Supplementary Note: Stepwise mutation of an antibody Fv against an HxlR-family transcriptional regulator

The site addressed here poses a mixed chemical problem. A greasy, proline-containing loop (L75, T76, I77, P78, P79) calls for nonpolar and aromatic contacts, yet it lies among arginines (R40, R46, R71, R80) whose positive charge calls for acidic or polar partners. Two helix acids, E43 and E53, add negative charge nearby. The target is a transcriptional regulator of the HxlR family from Pseudomonadota, a family of DNA-binding proteins. The binder is an antibody Fv, with residues numbered sequentially along each chain.

All structures and binding effects described below were computed, not measured in a laboratory. Whether any of these designs binds in reality is unknown.

Each step introduced one mutation into the baseline, meaning the best design up to that point. A mutation was carried forward only if the modelled interface improved.

Target sequence: MSIEPQQLPADCRRARDILARVGDKWTILLLMVLGDRRMRFTELHRAINGISERMLTVTLRNLEHDGILIRTVYLTIPPRVEYELSDRGRSFKLALAPIGRWVMENQTDIEEARERIRERSPEDSAVVDD

Starting design, the first baseline: VH: EVQLVESGGGLVQPGGSLRLSCAASEFTSDDLLMSWVRQAPGKGLEWVSVIFKNGNIYYADSVKGRFTISRDNSKNTLYLQMNSLRAEDTGVYYCARYDLTDKYYWGQGTLVTVSS VL: DIQMTQSPSSLSASVGDRVTITCQASQDISNGLNWYQQKPGKAPKLLIFDGKLLATGVPSRFSASGSGTDFTFTISSLQPEDIATYYCHQYKDGPVTFGQGTRLEIK

Backbone model:
Amino acid sequence: MSIEPQQLPADCRRARDILARVGDKWTILLLMVLGDRRMRFTELHRAINGISERMLTVTLRNLEHDGILIRTVYLTIPPRVEYELSDRGRSFKLALAPIGRWVMENQTDIEEARERIRERSPEDSAVVDD
Amino acid sequence: EVQLVESGGGLVQPGGSLRLSCAASEFTSDDLLMSWVRQAPGKGLEWVSVIFKNGNIYYADSVKGRFTISRDNSKNTLYLQMNSLRAEDTGVYYCARYDLTDKYYWGQGTLVTVSS
Amino acid sequence: DIQMTQSPSSLSASVGDRVTITCQASQDISNGLNWYQQKPGKAPKLLIFDGKLLATGVPSRFSASGSGTDFTFTISSLQPEDIATYYCHQYKDGPVTFGQGTRLEIK
Repeated sequence: MSIEPQQLPADCRRARDILARVGDKWTILLLMVLGDRRMRFTELHRAINGISERMLTVTLRNLEHDGILIRTVYLTIPPRVEYELSDRGRSFKLALAPIGRWVMENQTDIEEARERIRERSPEDSAVVDD
Repeated sequence: EVQLVESGGGLVQPGGSLRLSCAASEFTSDDLLMSWVRQAPGKGLEWVSVIFKNGNIYYADSVKGRFTISRDNSKNTLYLQMNSLRAEDTGVYYCARYDLTDKYYWGQGTLVTVSS
Repeated sequence: DIQMTQSPSSLSASVGDRVTITCQASQDISNGLNWYQQKPGKAPKLLIFDGKLLATGVPSRFSASGSGTDFTFTISSLQPEDIATYYCHQYKDGPVTFGQGTRLEIK
């Protein structure tokens, strides 16, 4: 008897929810910025260009809920709150590494392709009306 | 943005009591602590008491046994019950709130004067 | 308890001057130090936390450095609206403590 690849059962929704983190650019950037470090909210906010405080709050909350990162609260006054990747988070980051490398290798070519599409504006088509 | 408004200050005799209130425009799941900080006339700031979201409470040694901090989440209100007041308790009492985004919010303060 | 010694206690400077205030902790507090500004009759305002991080909305002329026991707060070019008393504040552990304050005036 061999181990067959399992058919995805009626609980594919749970797998899709986890996989949705892959498509969230803030999640990926957060994983890369954190790495092996412990960081405060404000440090993360300054390190991730363009993220709003609200979006960072939501991203951190979601990843904590998924067990991908750990929030540690030290009961000082004011509290010191630090974030770091869990072991699951480090595993997740490693699983994403090939995708991240592919993006870095291809991002310039993708942007150039996008620019070429935008340069074929309707105005070029309208100019043919001579 | 969270707004904090203190009330309940006034003139009181030594040995008397006052209850300070701090009304917040909202409590959110992101707040980590509420606190009372005081400032005697012409002096620096002094932490009086803190209450954390998890219920832990701390007092300055100068007020232990005399002051009680509490909060009522249904009213979005922080309290400071001050008993056995002394002249050295005179000052402006600020309510403060700290949240998960590393932001501190302060009220405008309420004056407590303890004199005979 | 961790004692904070702030100096100078008062200071007078001209608009455009570089202003420096120091704060010394009685024991190692790593980065556990904030800087506050308090204008007369107003509540304190957080300027810098964790020894060097600028709070949201604070102008870039404010900066701070230091770690361990010795900390420095700097205004690179003093503006008229910077008249205030400045406090350092440690939060490493135990009862939080403030420095005595530095009263800053414009000449």

1. Step 1 tested heavy-chain L100D, in CDR-H3. The modelled interface was essentially unchanged, and the baseline stayed as it was. L100 had packed against the target's R71 and V81; D100 instead formed a salt bridge with R71. Heavy-chain D102 also gained packing against the target's T42. The new charge pairing probably offset the lost nonpolar contact.

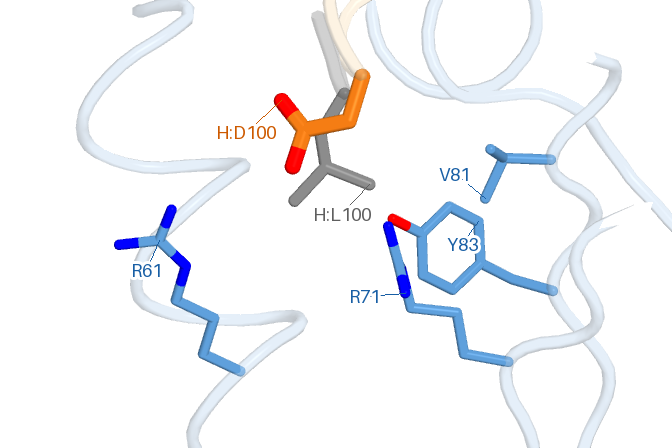
Close-up of heavy-chain L100D with target residues R61, R71, V81 and Y83; the old side chain is gray, the new one orange and the target's residues blue. Dashes in these pictures mark polar contacts in a single prediction; the discussion ignores those that don't recur across predictions.

2. Step 2 tested heavy-chain L33E, in CDR-H1. The modelled interface deteriorated sharply, so the baseline was kept. L33 had rested against the target's P79, whereas E33 could not be placed reliably. A likely reason is that a charged side chain is poorly suited to the nonpolar surface around that proline.

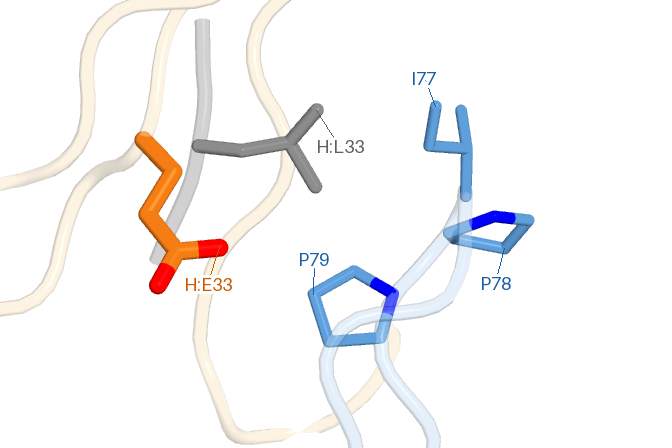
Close-up of heavy-chain L33E, laid onto the earlier design's pose, with target residues I77, P78 and P79.

3. Step 3 tested heavy-chain L32A, next door in CDR-H1. The modelled interface deteriorated, and the baseline was retained. L32 had also packed against the target's P79; for A32 the model gave no dependable placement. Alanine is nonpolar but much smaller, so lost contact area may account for the decline.

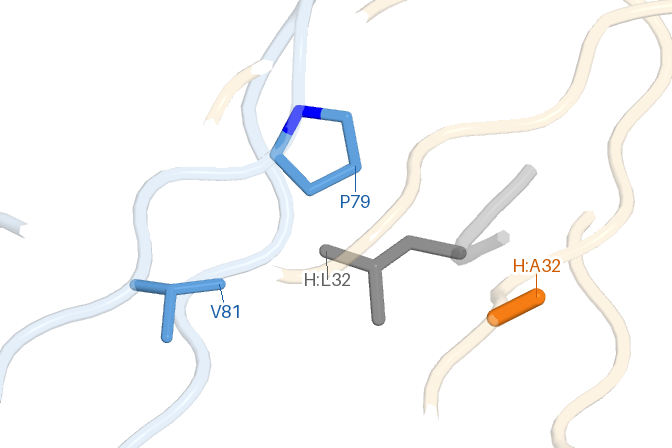
Close-up of heavy-chain L32A with target residues P79 and V81.

4. Step 4 tested heavy-chain Y98D, in CDR-H3. With this mutation the modelled interface deteriorated, and the baseline did not change. Y98 had done two jobs, hydrogen bonding to the target's R40 and packing against P78 and P79. D98 had no trustworthy pose. Although an acid could in principle suit R40, it lacks the aromatic surface that tyrosine offered the two prolines, which may explain the loss.

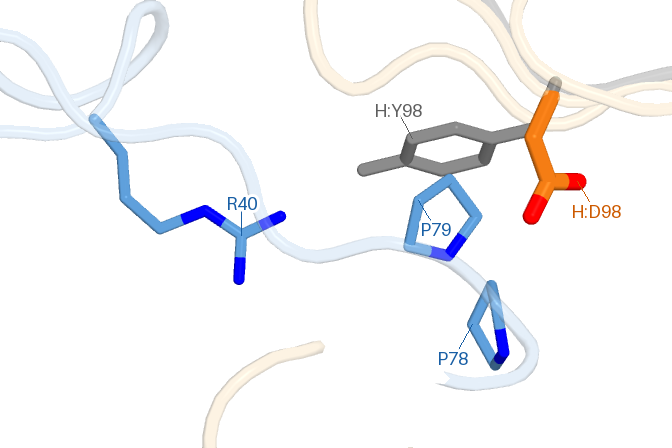
Close-up of heavy-chain Y98D with target residues R40, P78 and P79.

5. Step 5 tested heavy-chain L32F, a second mutation at this CDR-H1 position. The modelled interface held about level, leaving the baseline in place. The binder's pose shifted: F32 left the target's P79 and packed against R71, V73 and V81. Heavy-chain L45 gained contact with the target's I77, and heavy-chain W47 with L75, while V50 moved from I77 to L75. Heavy-chain F52 lost P79 and L100 lost R71. The larger aromatic ring apparently found other surface, with gains and losses roughly balancing.

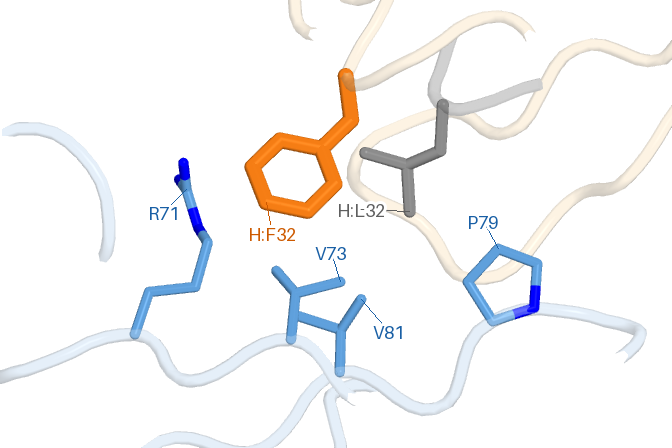
Close-up of heavy-chain L32F with target residues R71, V73, P79 and V81.

6. Step 6 tested light-chain L54H, in CDR-L2. The modelled interface deteriorated, and the baseline stood. The backbone of L54 had hydrogen bonded to the target's R46, a contact that does not depend directly on the leucine side chain. H54 could not be positioned with confidence, and the contacts do not explain the result.

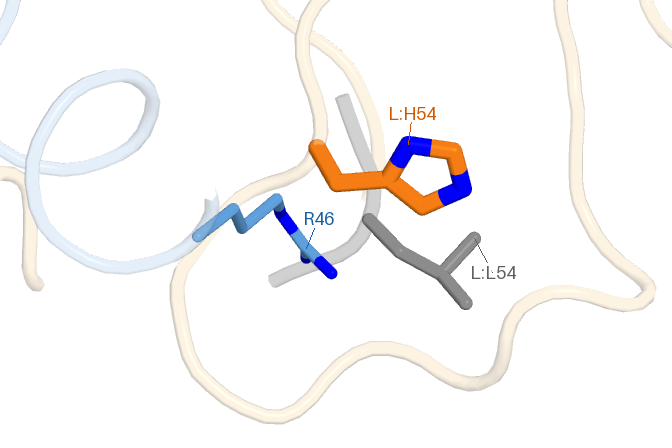
Close-up of light-chain L54H with target residue R46.

7. Step 7 tested light-chain D50Y, also in CDR-L2. The modelled interface deteriorated sharply, and the baseline was unaltered. D50 had packed against the target's R40 and formed a salt bridge with it; Y50 had no reliable placement. Tyrosine is bulkier and carries no negative charge, so loss of the charge pairing is a plausible cause.

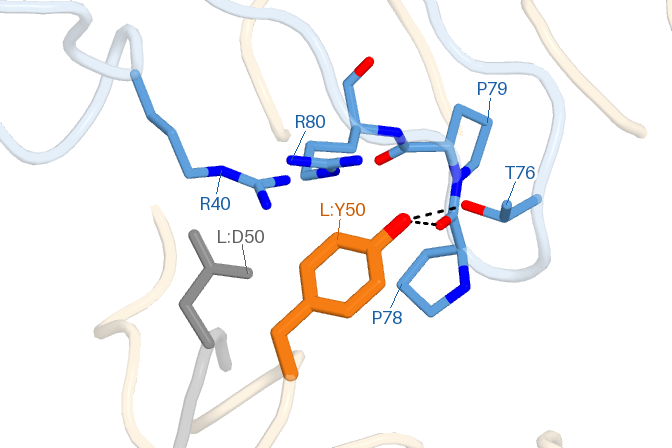
Close-up of light-chain D50Y with target residues R40, T76, P78, P79 and R80.

8. Step 8 tested light-chain L53W, in the same loop. The modelled interface deteriorated, and the baseline remained in force. L53 had packed against the target's E43, while the pose of W53 was too uncertain to interpret. Tryptophan's much greater bulk may have been hard to accommodate here.

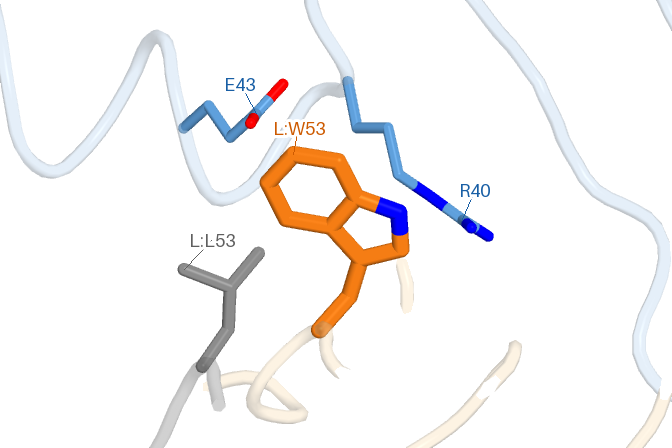
Close-up of light-chain L53W with target residues R40 and E43.

9. Step 9 tested heavy-chain F52W, in CDR-H2. The modelled interface improved, and W52 entered the baseline. F52 had packed against the target's L75, T76 and P79; W52 was listed against L75 alone. Elsewhere, heavy-chain D102 and light-chain L53 both gained packing against the target's T42. Tryptophan's larger aromatic surface suits a greasy loop, but its own contacts did not increase, so they do not fully explain the gain.

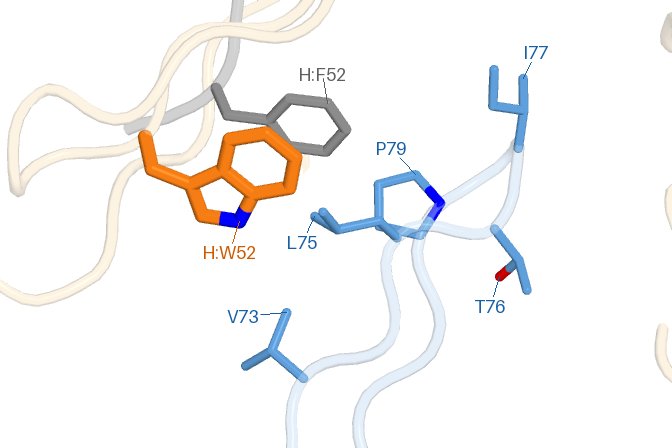
Close-up of heavy-chain F52W with target residues V73, L75, T76, I77 and P79.

10. Step 10 tested heavy-chain L100K, returning to CDR-H3. The modelled interface deteriorated sharply, and the baseline kept L100. That leucine had packed against the target's R71 and V81, whereas K100 had no dependable pose. Lysine and R71 are both positively charged, so repulsion is a reasonable inference, consistent with the level result for the acid in L100D.

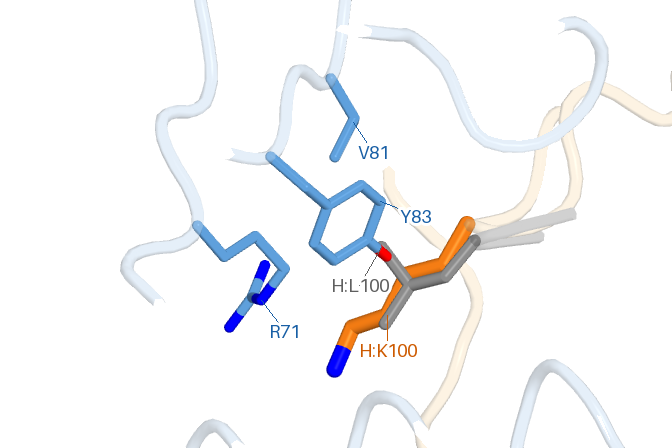
Close-up of heavy-chain L100K with target residues R71, V81 and Y83.

11. Step 11 tested light-chain Y91E, in CDR-L3. The modelled interface showed no real change, and Y91 stayed in the baseline. Y91 had packed against the target's T76, I77 and P78; E91 kept only T76 but formed a salt bridge with R80. Three other contacts vanished: heavy-chain L100 with the target's V81, light-chain L53 with T42, and a hydrogen bond from the backbone of light-chain A55 to R46. The new charge pairing may have compensated for these losses.

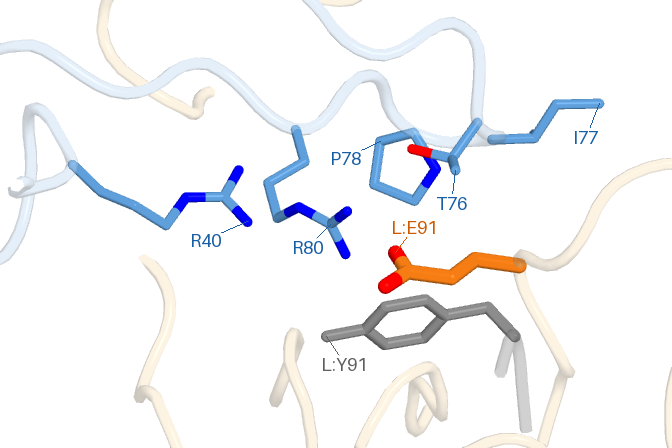
Close-up of light-chain Y91E with target residues R40, T76, I77, P78 and R80.

12. Step 12 tested light-chain D50N, again in CDR-L2. The modelled interface deteriorated sharply, and D50 was retained in the baseline. D50 had held a salt bridge with the target's R40, but N50 could not be placed securely. Asparagine is close to aspartate in size yet uncharged, which suggests that the negative charge itself mattered.

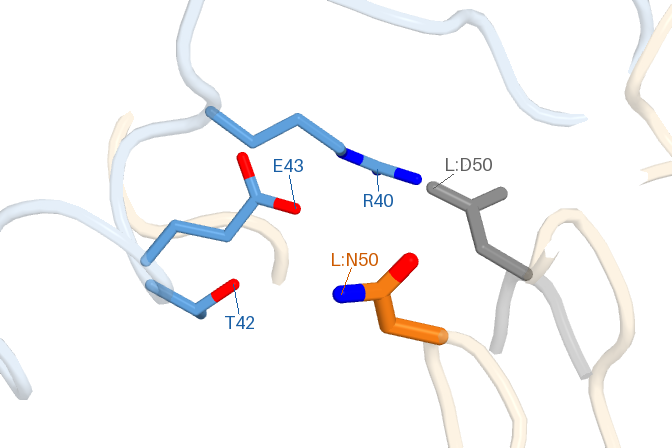
Close-up of light-chain D50N with target residues R40, T42 and E43.

13. Step 13 tested heavy-chain L33M, in CDR-H1. The modelled interface improved, and M33 joined W52 in the baseline. In that baseline L33 had no steady contact with the target, while M33 packed against I77, P78 and P79. The backbone hydrogen bond from light-chain A55 to the target's R46 was lost. Methionine's long, flexible, nonpolar side chain probably suited this surface, where the charged E33 had not.

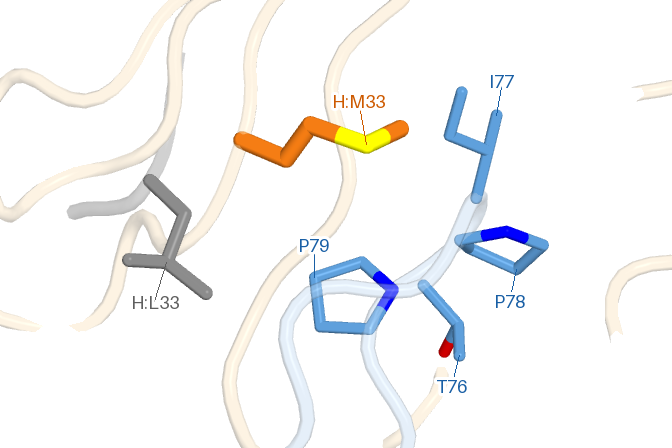
Close-up of heavy-chain L33M with target residues T76, I77, P78 and P79.

14. Step 14 tested light-chain D50E, which kept the negative charge. The modelled interface deteriorated, and the baseline was not updated. E50 preserved the packing and salt bridge with the target's R40 and added packing against R80. Light-chain N34 also gained a hydrogen bond to the backbone of the target's I77. However, light-chain F49 lost T42, and L53 lost both T42 and E43. The longer acid may have disturbed these neighbors.

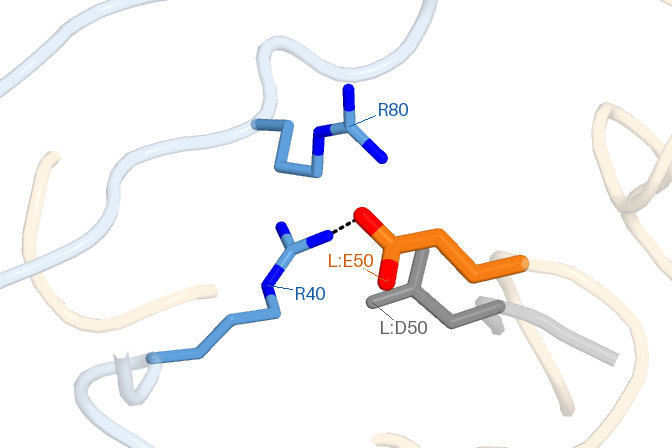
Close-up of light-chain D50E with target residues R40 and R80.

15. Step 15 tested light-chain N31D, in CDR-L1. The modelled interface improved, and D31 was added to the baseline. N31 had made no steady contact with the target; D31 formed a salt bridge with R80. Light-chain Y91 gained a hydrogen bond to R80, and light-chain L53 gained packing against R40. An acid facing an arginine is the likeliest source of the benefit.

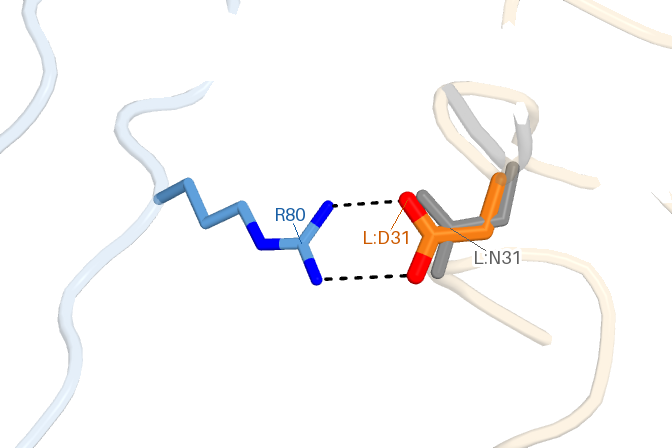
Close-up of light-chain N31D with target residue R80.

16. Step 16 tested heavy-chain L100E, in CDR-H3. The modelled interface stayed about the same, and the baseline was left unmodified. L100 had packed against the target's R71, whereas E100 formed a salt bridge with R61. Heavy-chain Y58 lost its packing against the target's I77. As with D100, a new charge pairing seems to have roughly balanced the lost nonpolar contact.

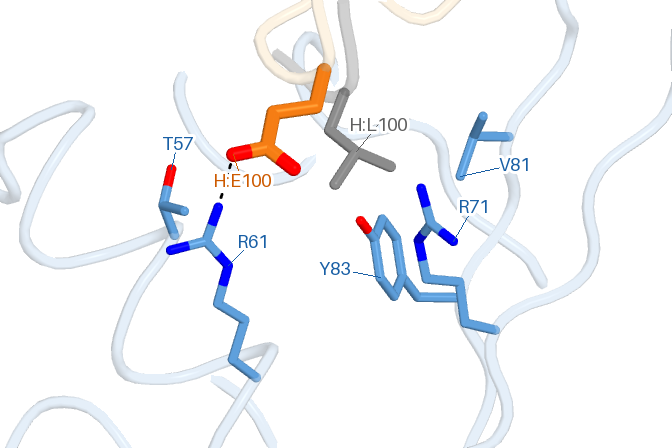
Close-up of heavy-chain L100E with target residues T57, R61, R71, V81 and Y83.

The overall best design was therefore the baseline from step 15, carrying heavy-chain L33M + F52W and light-chain N31D. Its modelled interface improved greatly on the starting design, though confidence in the predicted contacts was only moderate.

Final design: VH: EVQLVESGGGLVQPGGSLRLSCAASEFTSDDLMMSWVRQAPGKGLEWVSVIWKNGNIYYADSVKGRFTISRDNSKNTLYLQMNSLRAEDTGVYYCARYDLTDKYYWGQGTLVTVSS VL: DIQMTQSPSSLSASVGDRVTITCQASQDISDGLNWYQQKPGKAPKLLIFDGKLLATGVPSRFSASGSGTDFTFTISSLQPEDIATYYCHQYKDGPVTFGQGTRLEIK

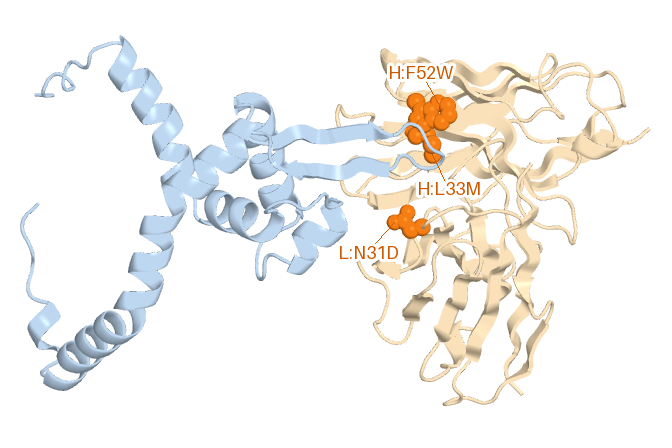
The whole final complex, with the target pale blue, the binder pale orange, and the side chains that differ from the start shown as orange spheres.

What this target wants from a binder, as far as the predictions favor it, was a nonpolar heavy-chain surface against the 75–79 loop, flanked by well-placed acids. At heavy-chain position 33, methionine was favored over leucine and glutamate was strongly disfavored. Position 32 tolerated leucine or phenylalanine but not alanine, so it appeared to need nonpolar bulk. At position 52 tryptophan was preferred to phenylalanine; in the final model it packed against the target's L75, T76 and I77 and hydrogen bonded to the backbone of T76. Tyrosine at position 98 served both R40 and the prolines, and aspartate did not replace it.

Near the target's arginines, charge and length both counted. Light-chain position 50 favored aspartate: asparagine and tyrosine fared much worse, and even glutamate fell short. Aspartate at light-chain position 31 was favored for pairing with R80. Heavy-chain position 100 accepted leucine, aspartate or glutamate about equally, but lysine there should be avoided. Light-chain position 91 accepted tyrosine or glutamate. At light-chain positions 53 and 54, leucine was preferred to the single alternative tried at each, tryptophan and histidine respectively, which is too little evidence for a broader rule.